Side-chain replacements in an antibody Fv modelled against RimM

The target was ribosome maturation factor RimM from Petrotogaceae, whose residues carry no prefix: MNSLSNLLDNKISVAKIVNSHGVHGEVKIVPFTNVKDVITNLEEVLLYNTSTRNFFFSKVLQVKPLNKFFVLNLRGIKDMDEAKKMIGYEVFIDKKDLPSLNSEEYYWYEILDSEVYYEDGEYVGKVEEIIQTGANDVISIKNLEDDKEVLIPMTDHYIIELKKEDKSIIVKKIEWYENGTNQAD

The starting Fv, numbered sequentially along its heavy (H:) and light (L:) chains, was: VH: QVQLVQSGAEVRKPGASVTVSCKTSGYTITRYSMVWVRQAPGQGLEWMGVIDLDDGITYFAQKFKGRVTLTRDTSTSTVFMELSSLRSDDTAIYYCARLITLPRIFRKLDDKEFWGQGTLVTVSS VL: DIVMTQSPLSLPVTPGEAASISCRSSQSRVSEFQPISVDWYLQKPGQSPQLLIYLISKRATGVPHRFSGSGSGTEFTLKISRVEAEDVGVYYCMQTLGDPTFGQGTKVEIK

Folding the sequences together gives this model.
Amino acid sequence: MNSLSNLLDNKISVAKIVNSHGVHGEVKIVPFTNVKDVITNLEEVLLYNTSTRNFFFSKVLQVKPLNKFFVLNLRGIKDMDEAKKMIGYEVFIDKKDLPSLNSEEYYWYEILDSEVYYEDGEYVGKVEEIIQTGANDVISIKNLEDDKEVLIPMTDHYIIELKKEDKSIIVKKIEWYENGTNQAD
Amino acid sequence: QVQLVQSGAEVRKPGASVTVSCKTSGYTITRYSMVWVRQAPGQGLEWMGVIDLDDGITYFAQKFKGRVTLTRDTSTSTVFMELSSLRSDDTAIYYCARLITLPRIFRKLDDKEFWGQGTLVTVSS
Amino acid sequence: DIVMTQSPLSLPVTPGEAASISCRSSQSRVSEFQPISVDWYLQKPGQSPQLLIYLISKRATGVPHRFSGSGSGTEFTLKISRVEAEDVGVYYCMQTLGDPTFGQGTKVEIK
């Protein structure tokens, strides 16, 4: 079996390298999640640039926070010139290495493609997208039969039940003041 | 439906510059990268460079560094490729393409690549 | 730059036959940390290129299962298990270590 043929199977990107740090090969990353343990527990990683399709097998030797970033010391990246070549790479790990979350927290892969229903059982559609807004994430739900899009904030008020095992979500209807329509786009 | 529509054919003299535009529709452009590839007449494909439309990070093949510029205008959903100091061997069809994306915490896999129709640039004295 | 050499450069086939295209890299940056990878493209007559295979063996969305990719080190292969008339065109491999580079192409045509 060719080991590279499965390189990205069950892998998920948790951060992007956006700059070098210092002169000894460290890199600055922007995490894609607020769950700090995802970053602080990094060990074996795949560094992959989806724009050039280049990749680099590495290991995180040290993690330290720096304001809104983290700084990684990566095996095989020795100086500032090598670190600069890593700008644009993303940090991939196996999904099985993601920390367990409590019942009120989720990873996107637990939510994407979930079937969504209102409390009364009316079908809304499938989760197509998660939109990060800075405050609360918003799920975009599309119903292929009528091509309508519904946006639901991921808050305790609107998310009534998340059945991760069933890939289903029960949500509260949003009452729009002027006719109750959602805003696509 | 995803569409990439490129600007029309261009004729230039050696030493000039040319800009090819790639106007996109049917998707949110900031979630994807766009690559530029060219093909000289009767020849194979040549990778030129790429821009990540989320953060503007670029990478250029060494052959084109210093001559190629990639920019974006997200308000018009358009990407621009400028090639300067043109030579006769820059005569080619220039393509833009929207690359695939891989899963992130908040982004699912999208492994369908879309290509523009190509733009012929002719450089002749 | 890494040169990718395709073989054969011309491949006439009878419909229903299997076809195999190989691609060899000029340099091996063979290390356990940064090996070469290959994507495969098809350019049908008069059309833009289309991605068939990325990361050696993964089929892009909409690509028929008759297309498969394999390889490691400096040797990579695209196989078409049963060639159909719509498969005619020029096939390119592209390596993705450093500056991506294409092979010279393999023209597949019905004989």

All structures and effects of sequence changes were inferred from a prediction model, not measured.

1. The replacements K to W at position H:108 and S to T at L:57 were together expected to hurt. H:K108, in CDR-H3, had formed a salt bridge with D113, whereas tryptophan packed on L112. L:T57 made firmer contact with S5. Losing the charge pair may have outweighed both gains.

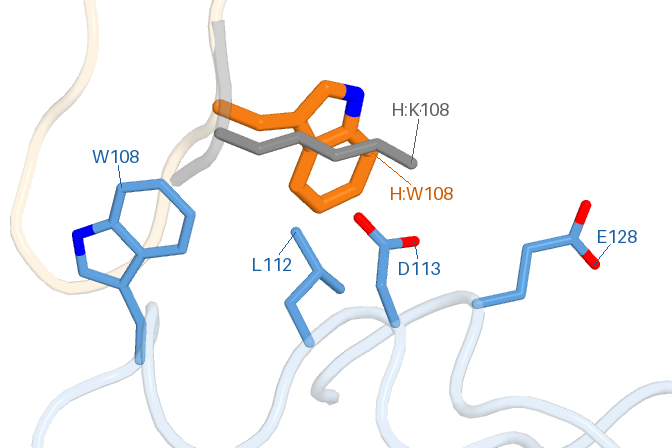
K to W at H:108 near target L112 and D113, with the old side chain gray, the new one orange and the target blue. Dashes in these pictures mark polar contacts in a single prediction; the discussion ignores those that don't recur across predictions.

2. With I to Q at position H:57, the mutant was less likely to bind, by the model. This CDR-H2 isoleucine had rested against I87, but glutamine only grazed I87 and G88, and H:I105 lost contact with W108. A polar amide was probably a poorer partner for I87.

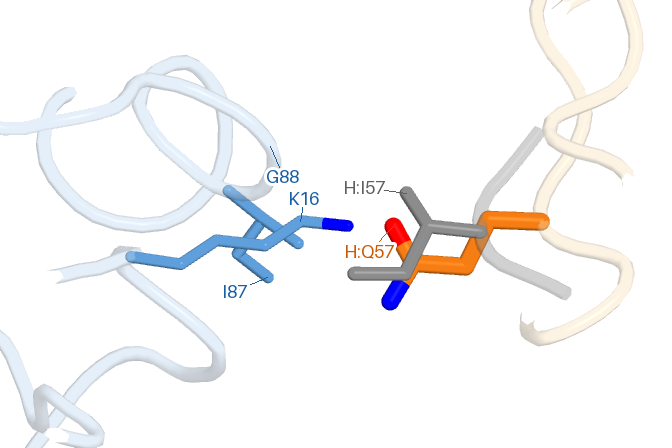
I to Q at H:57, with target K16, I87 and G88.

3. Replacing L with K at position L:55 was expected to hurt greatly. The CDR-L2 leucine had lain against helical residues L7 and L8, a hydrophobic patch that plausibly could not accommodate a charge. The model could not place the mutant reliably, so its contacts were unknown.

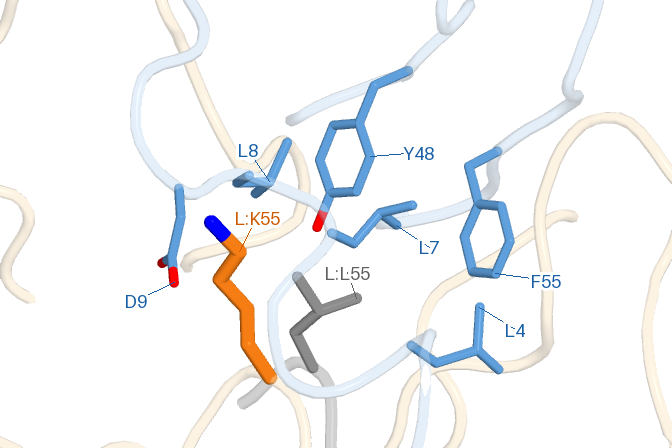
L to K at L:55, laid onto the parent's pose near target L4, L7 and L8.

4. A mutant combining R to Y at position H:31 with L to P at L:97 was less likely to bind, by the model. In CDR-H1, a salt bridge to E129 became a hydrogen bond. The CDR-L3 proline packed on N54 and F55, but neighbouring L:T96 lost its backbone hydrogen bond to N54, and H:I57 left I87. Either replacement could have been responsible.

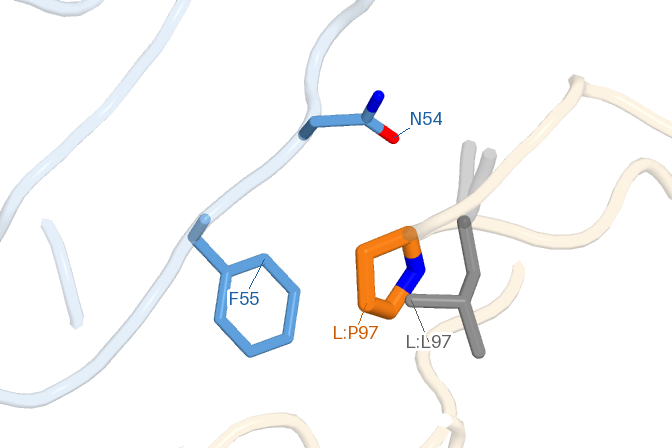
L to P at L:97, with target N54 and F55.

5. Together, F to L at position H:106 and G to N at L:98 were expected to hurt badly. Leucine still touched W108, I130 and Q132, asparagine kept the backbone hydrogen bond to N54, and L:L97 gained packing on N54. These contacts did not explain the outcome.

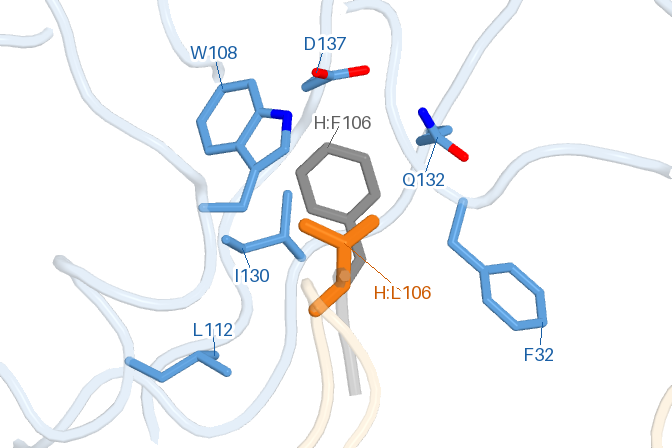
F to L at H:106, with target W108, I130 and Q132.

6. The model made binding far less likely for I to F at position H:105. This CDR-H3 isoleucine had packed on I12, T33 and W108 while hydrogen bonding with S13, backbone to backbone. Phenylalanine also reached V14, V38, L98 and Y107, but the hydrogen bond disappeared. The bulky ring may have pushed the loop away from the target strand.

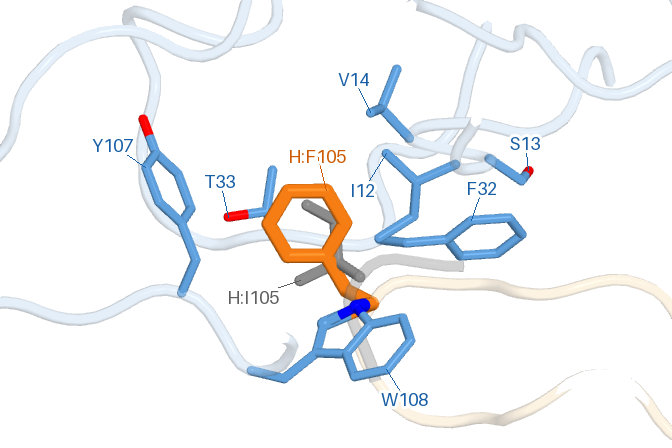
I to F at H:105, with target I12, S13, T33 and W108.

7. The replacements F to Y at position L:33 and P to Q at L:35 were expected to help. In CDR-L1, tyrosine kept the packing on F56 and R75 and the backbone hydrogen bond with F57, and added G76. Glutamine touched L4 and F55 but no longer F57, while H:R107 lost its salt bridge to E90. The contacts offered no clear cause, and neither replacement was tested alone. This mutant became the parent sequence.

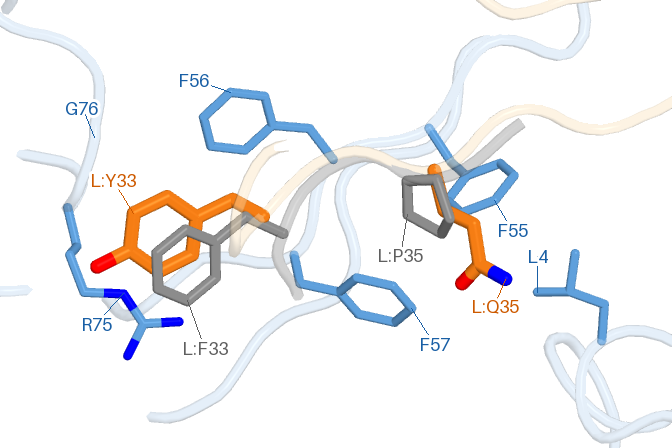
F to Y at L:33 and P to Q at L:35, with target F55, F56, R75 and G76.

8. With Q to L at position L:34 and G to L at L:98, binding was much less likely, by the model. L:Q34 had packed on F56, and the L:G98 backbone had hydrogen bonded to N54. The mutant's placement was too uncertain to interpret. As in mutant 5, losing the small, flexible glycine was a possible but unproven cause.

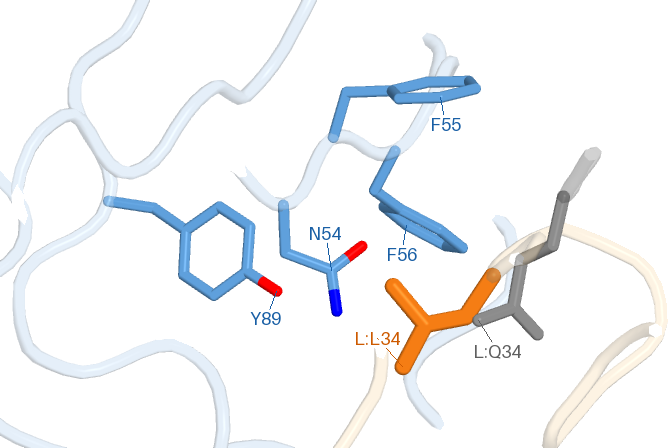
Q to L at L:34, with target N54, F55 and F56.

9. Changing S to Y at position L:37 was expected to hurt severely. The CDR-L1 serine had touched F55. Tyrosine added packing on L4 and L7 and a hydrogen bond to the L4 backbone, while L:Y33 lost G76. Despite its extra contacts, the ring may have been too large for this space.

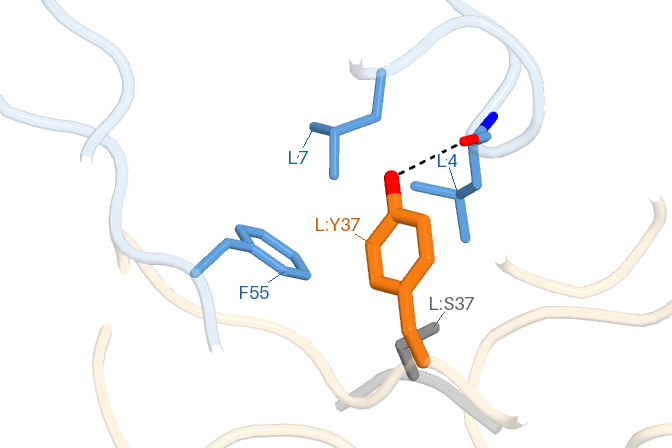
S to Y at L:37, with target L4, L7 and F55.

10. For I to L at position H:105, the model predicted little change. Leucine kept I12, V14 and T33 and traded W108 for L98, Y107 and Y109. Unlike phenylalanine, it preserved the S13 backbone hydrogen bond, along with the parent's bond to Y109, suggesting that an aliphatic residue of this size fitted. The parent sequence was retained.

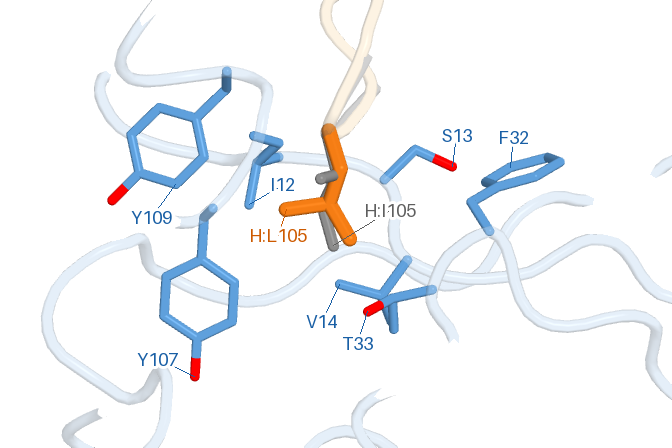
I to L at H:105, with target I12, S13, V14 and Y109.

11. The mutant with F to N at position H:106 was more likely to bind, by the model. In the parent, phenylalanine had touched F32 and Q132, whereas asparagine touched F32 and W108. Next door, H:I105 exchanged W108 for F32 and Y109, and H:I57 gained V18. The smaller side chain may have let CDR-H3 settle more closely. This mutant became the parent sequence.

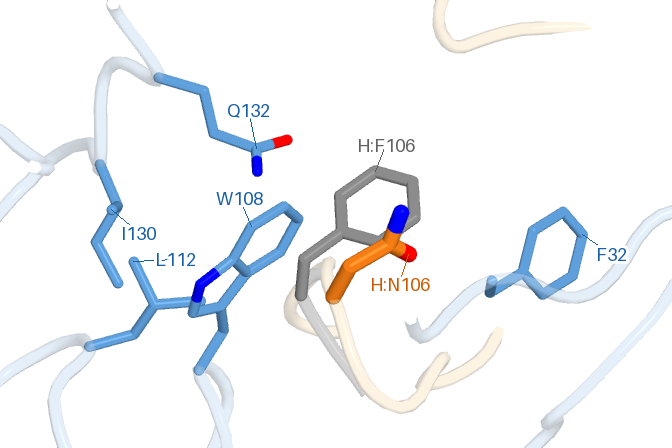
F to N at H:106, with target F32, W108 and Q132.

12. Pairing I to N at position H:57 with Y to F at L:33 was expected to make little difference. Phenylalanine reproduced the tyrosine's contacts, suggesting that the hydroxyl was dispensable. Asparagine lost V18 and only brushed I87, while L:S37 gained F55 and H:I105 lost Y109. Given mutant 2, the cost of an amide at H:57 apparently depended on its length or context. The parent sequence stood.

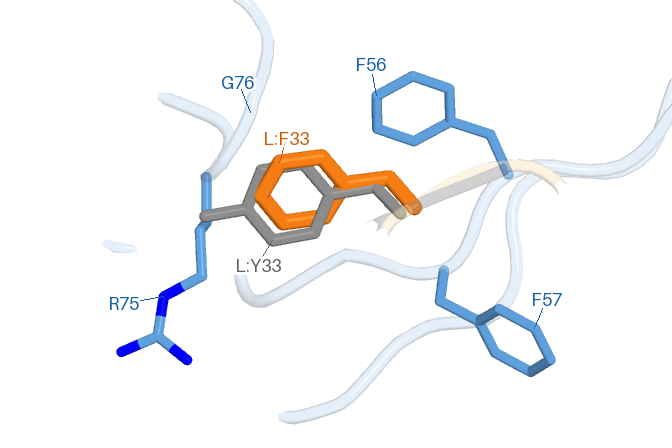
Y to F at L:33, with target F56, F57, R75 and G76.

13. A mutant carrying V to I at position H:50 and R to T at H:104 was far less likely to bind, by the model. H:I50 still packed on S51. Threonine kept S13 and F32 but lost the arginine's salt bridge to E90, a plausible but unisolated cause. H:R31 paired with E90 instead, close to the like charge of K16, and L:S57 lost a hydrogen bond to S5.

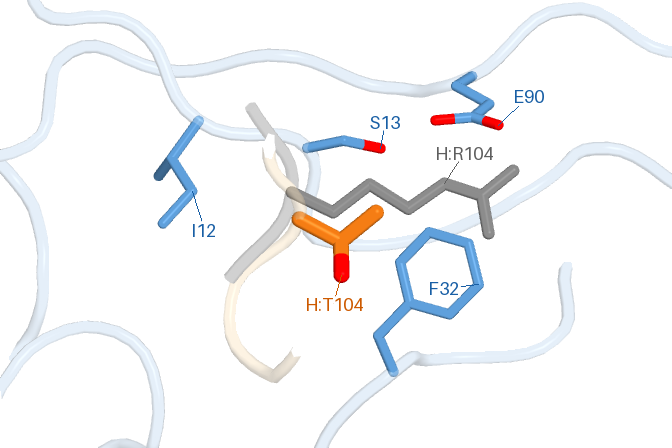
R to T at H:104, with target S13, F32 and E90.

14. Jointly, L to P at position H:99 and Q to I at L:35 were expected neither to help nor to hurt appreciably. At the base of CDR-H3, packing on S51 faded to a light touch, and H:I105 lost Y109. L:I35 added F57 to the F55 contact, perhaps compensating. The parent sequence was kept.

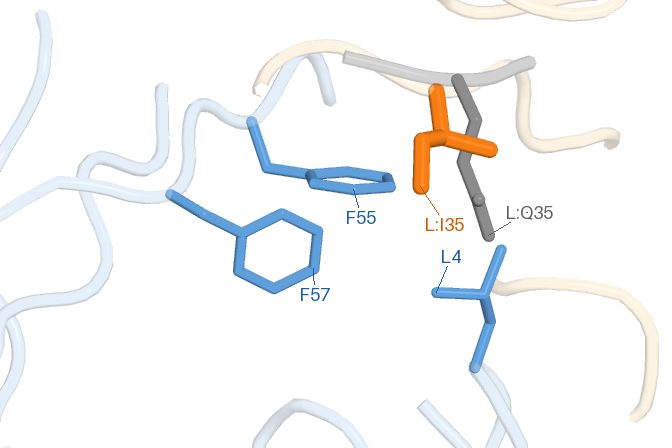
Q to I at L:35, with target F55 and F57.

15. Made again, now beside H:N106, I to L at position H:105 left binding about as likely, by the model. Leucine exchanged F32 for L98 and kept the other contacts, including both backbone hydrogen bonds. The two isomers again seemed interchangeable, and the parent sequence remained.

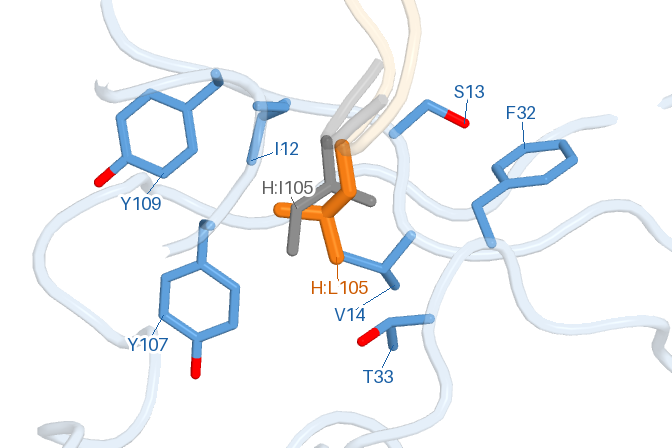
I to L at H:105, with target S13, F32, Y107 and Y109.

The best design overall was mutant 11, carrying L:Y33, L:Q35 and H:N106. It had a confidently modelled interface and was predicted to be more likely to bind than the starting Fv: VH: QVQLVQSGAEVRKPGASVTVSCKTSGYTITRYSMVWVRQAPGQGLEWMGVIDLDDGITYFAQKFKGRVTLTRDTSTSTVFMELSSLRSDDTAIYYCARLITLPRINRKLDDKEFWGQGTLVTVSS VL: DIVMTQSPLSLPVTPGEAASISCRSSQSRVSEYQQISVDWYLQKPGQSPQLLIYLISKRATGVPHRFSGSGSGTEFTLKISRVEAEDVGVYYCMQTLGDPTFGQGTKVEIK

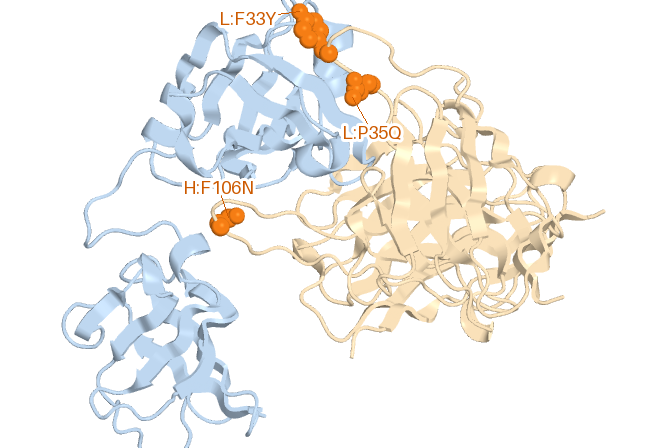
The whole final complex, with the target pale blue, the binder pale orange and side chains that differ from the start as orange spheres.

Against RimM, the predictions favored a CDR-H3 whose backbone bonded to S13 and Y109, with isoleucine or leucine at H:105 among I12, V14 and T33, and asparagine over phenylalanine at H:106. They favored leucine at L:55 against L8 and, less firmly, isoleucine at H:57 against I87. At L:33, either aromatic residue tested suited F56 and R75.

The favored designs also kept H:R104 paired with E90, H:K108 with D113, and glycine at L:98 beside N54, although these were changed only in combination. Other features persisted untested: H:L102 against Y48 and F92, H:D52 and H:D55 facing K16, and H:E113 and L:D39 facing R53.

The clearest things to avoid, by the model, were lysine at L:55, phenylalanine at H:105 and tyrosine at L:37. Both rings touched more of the target than the residues they replaced, yet the predictions favored the smaller side chains.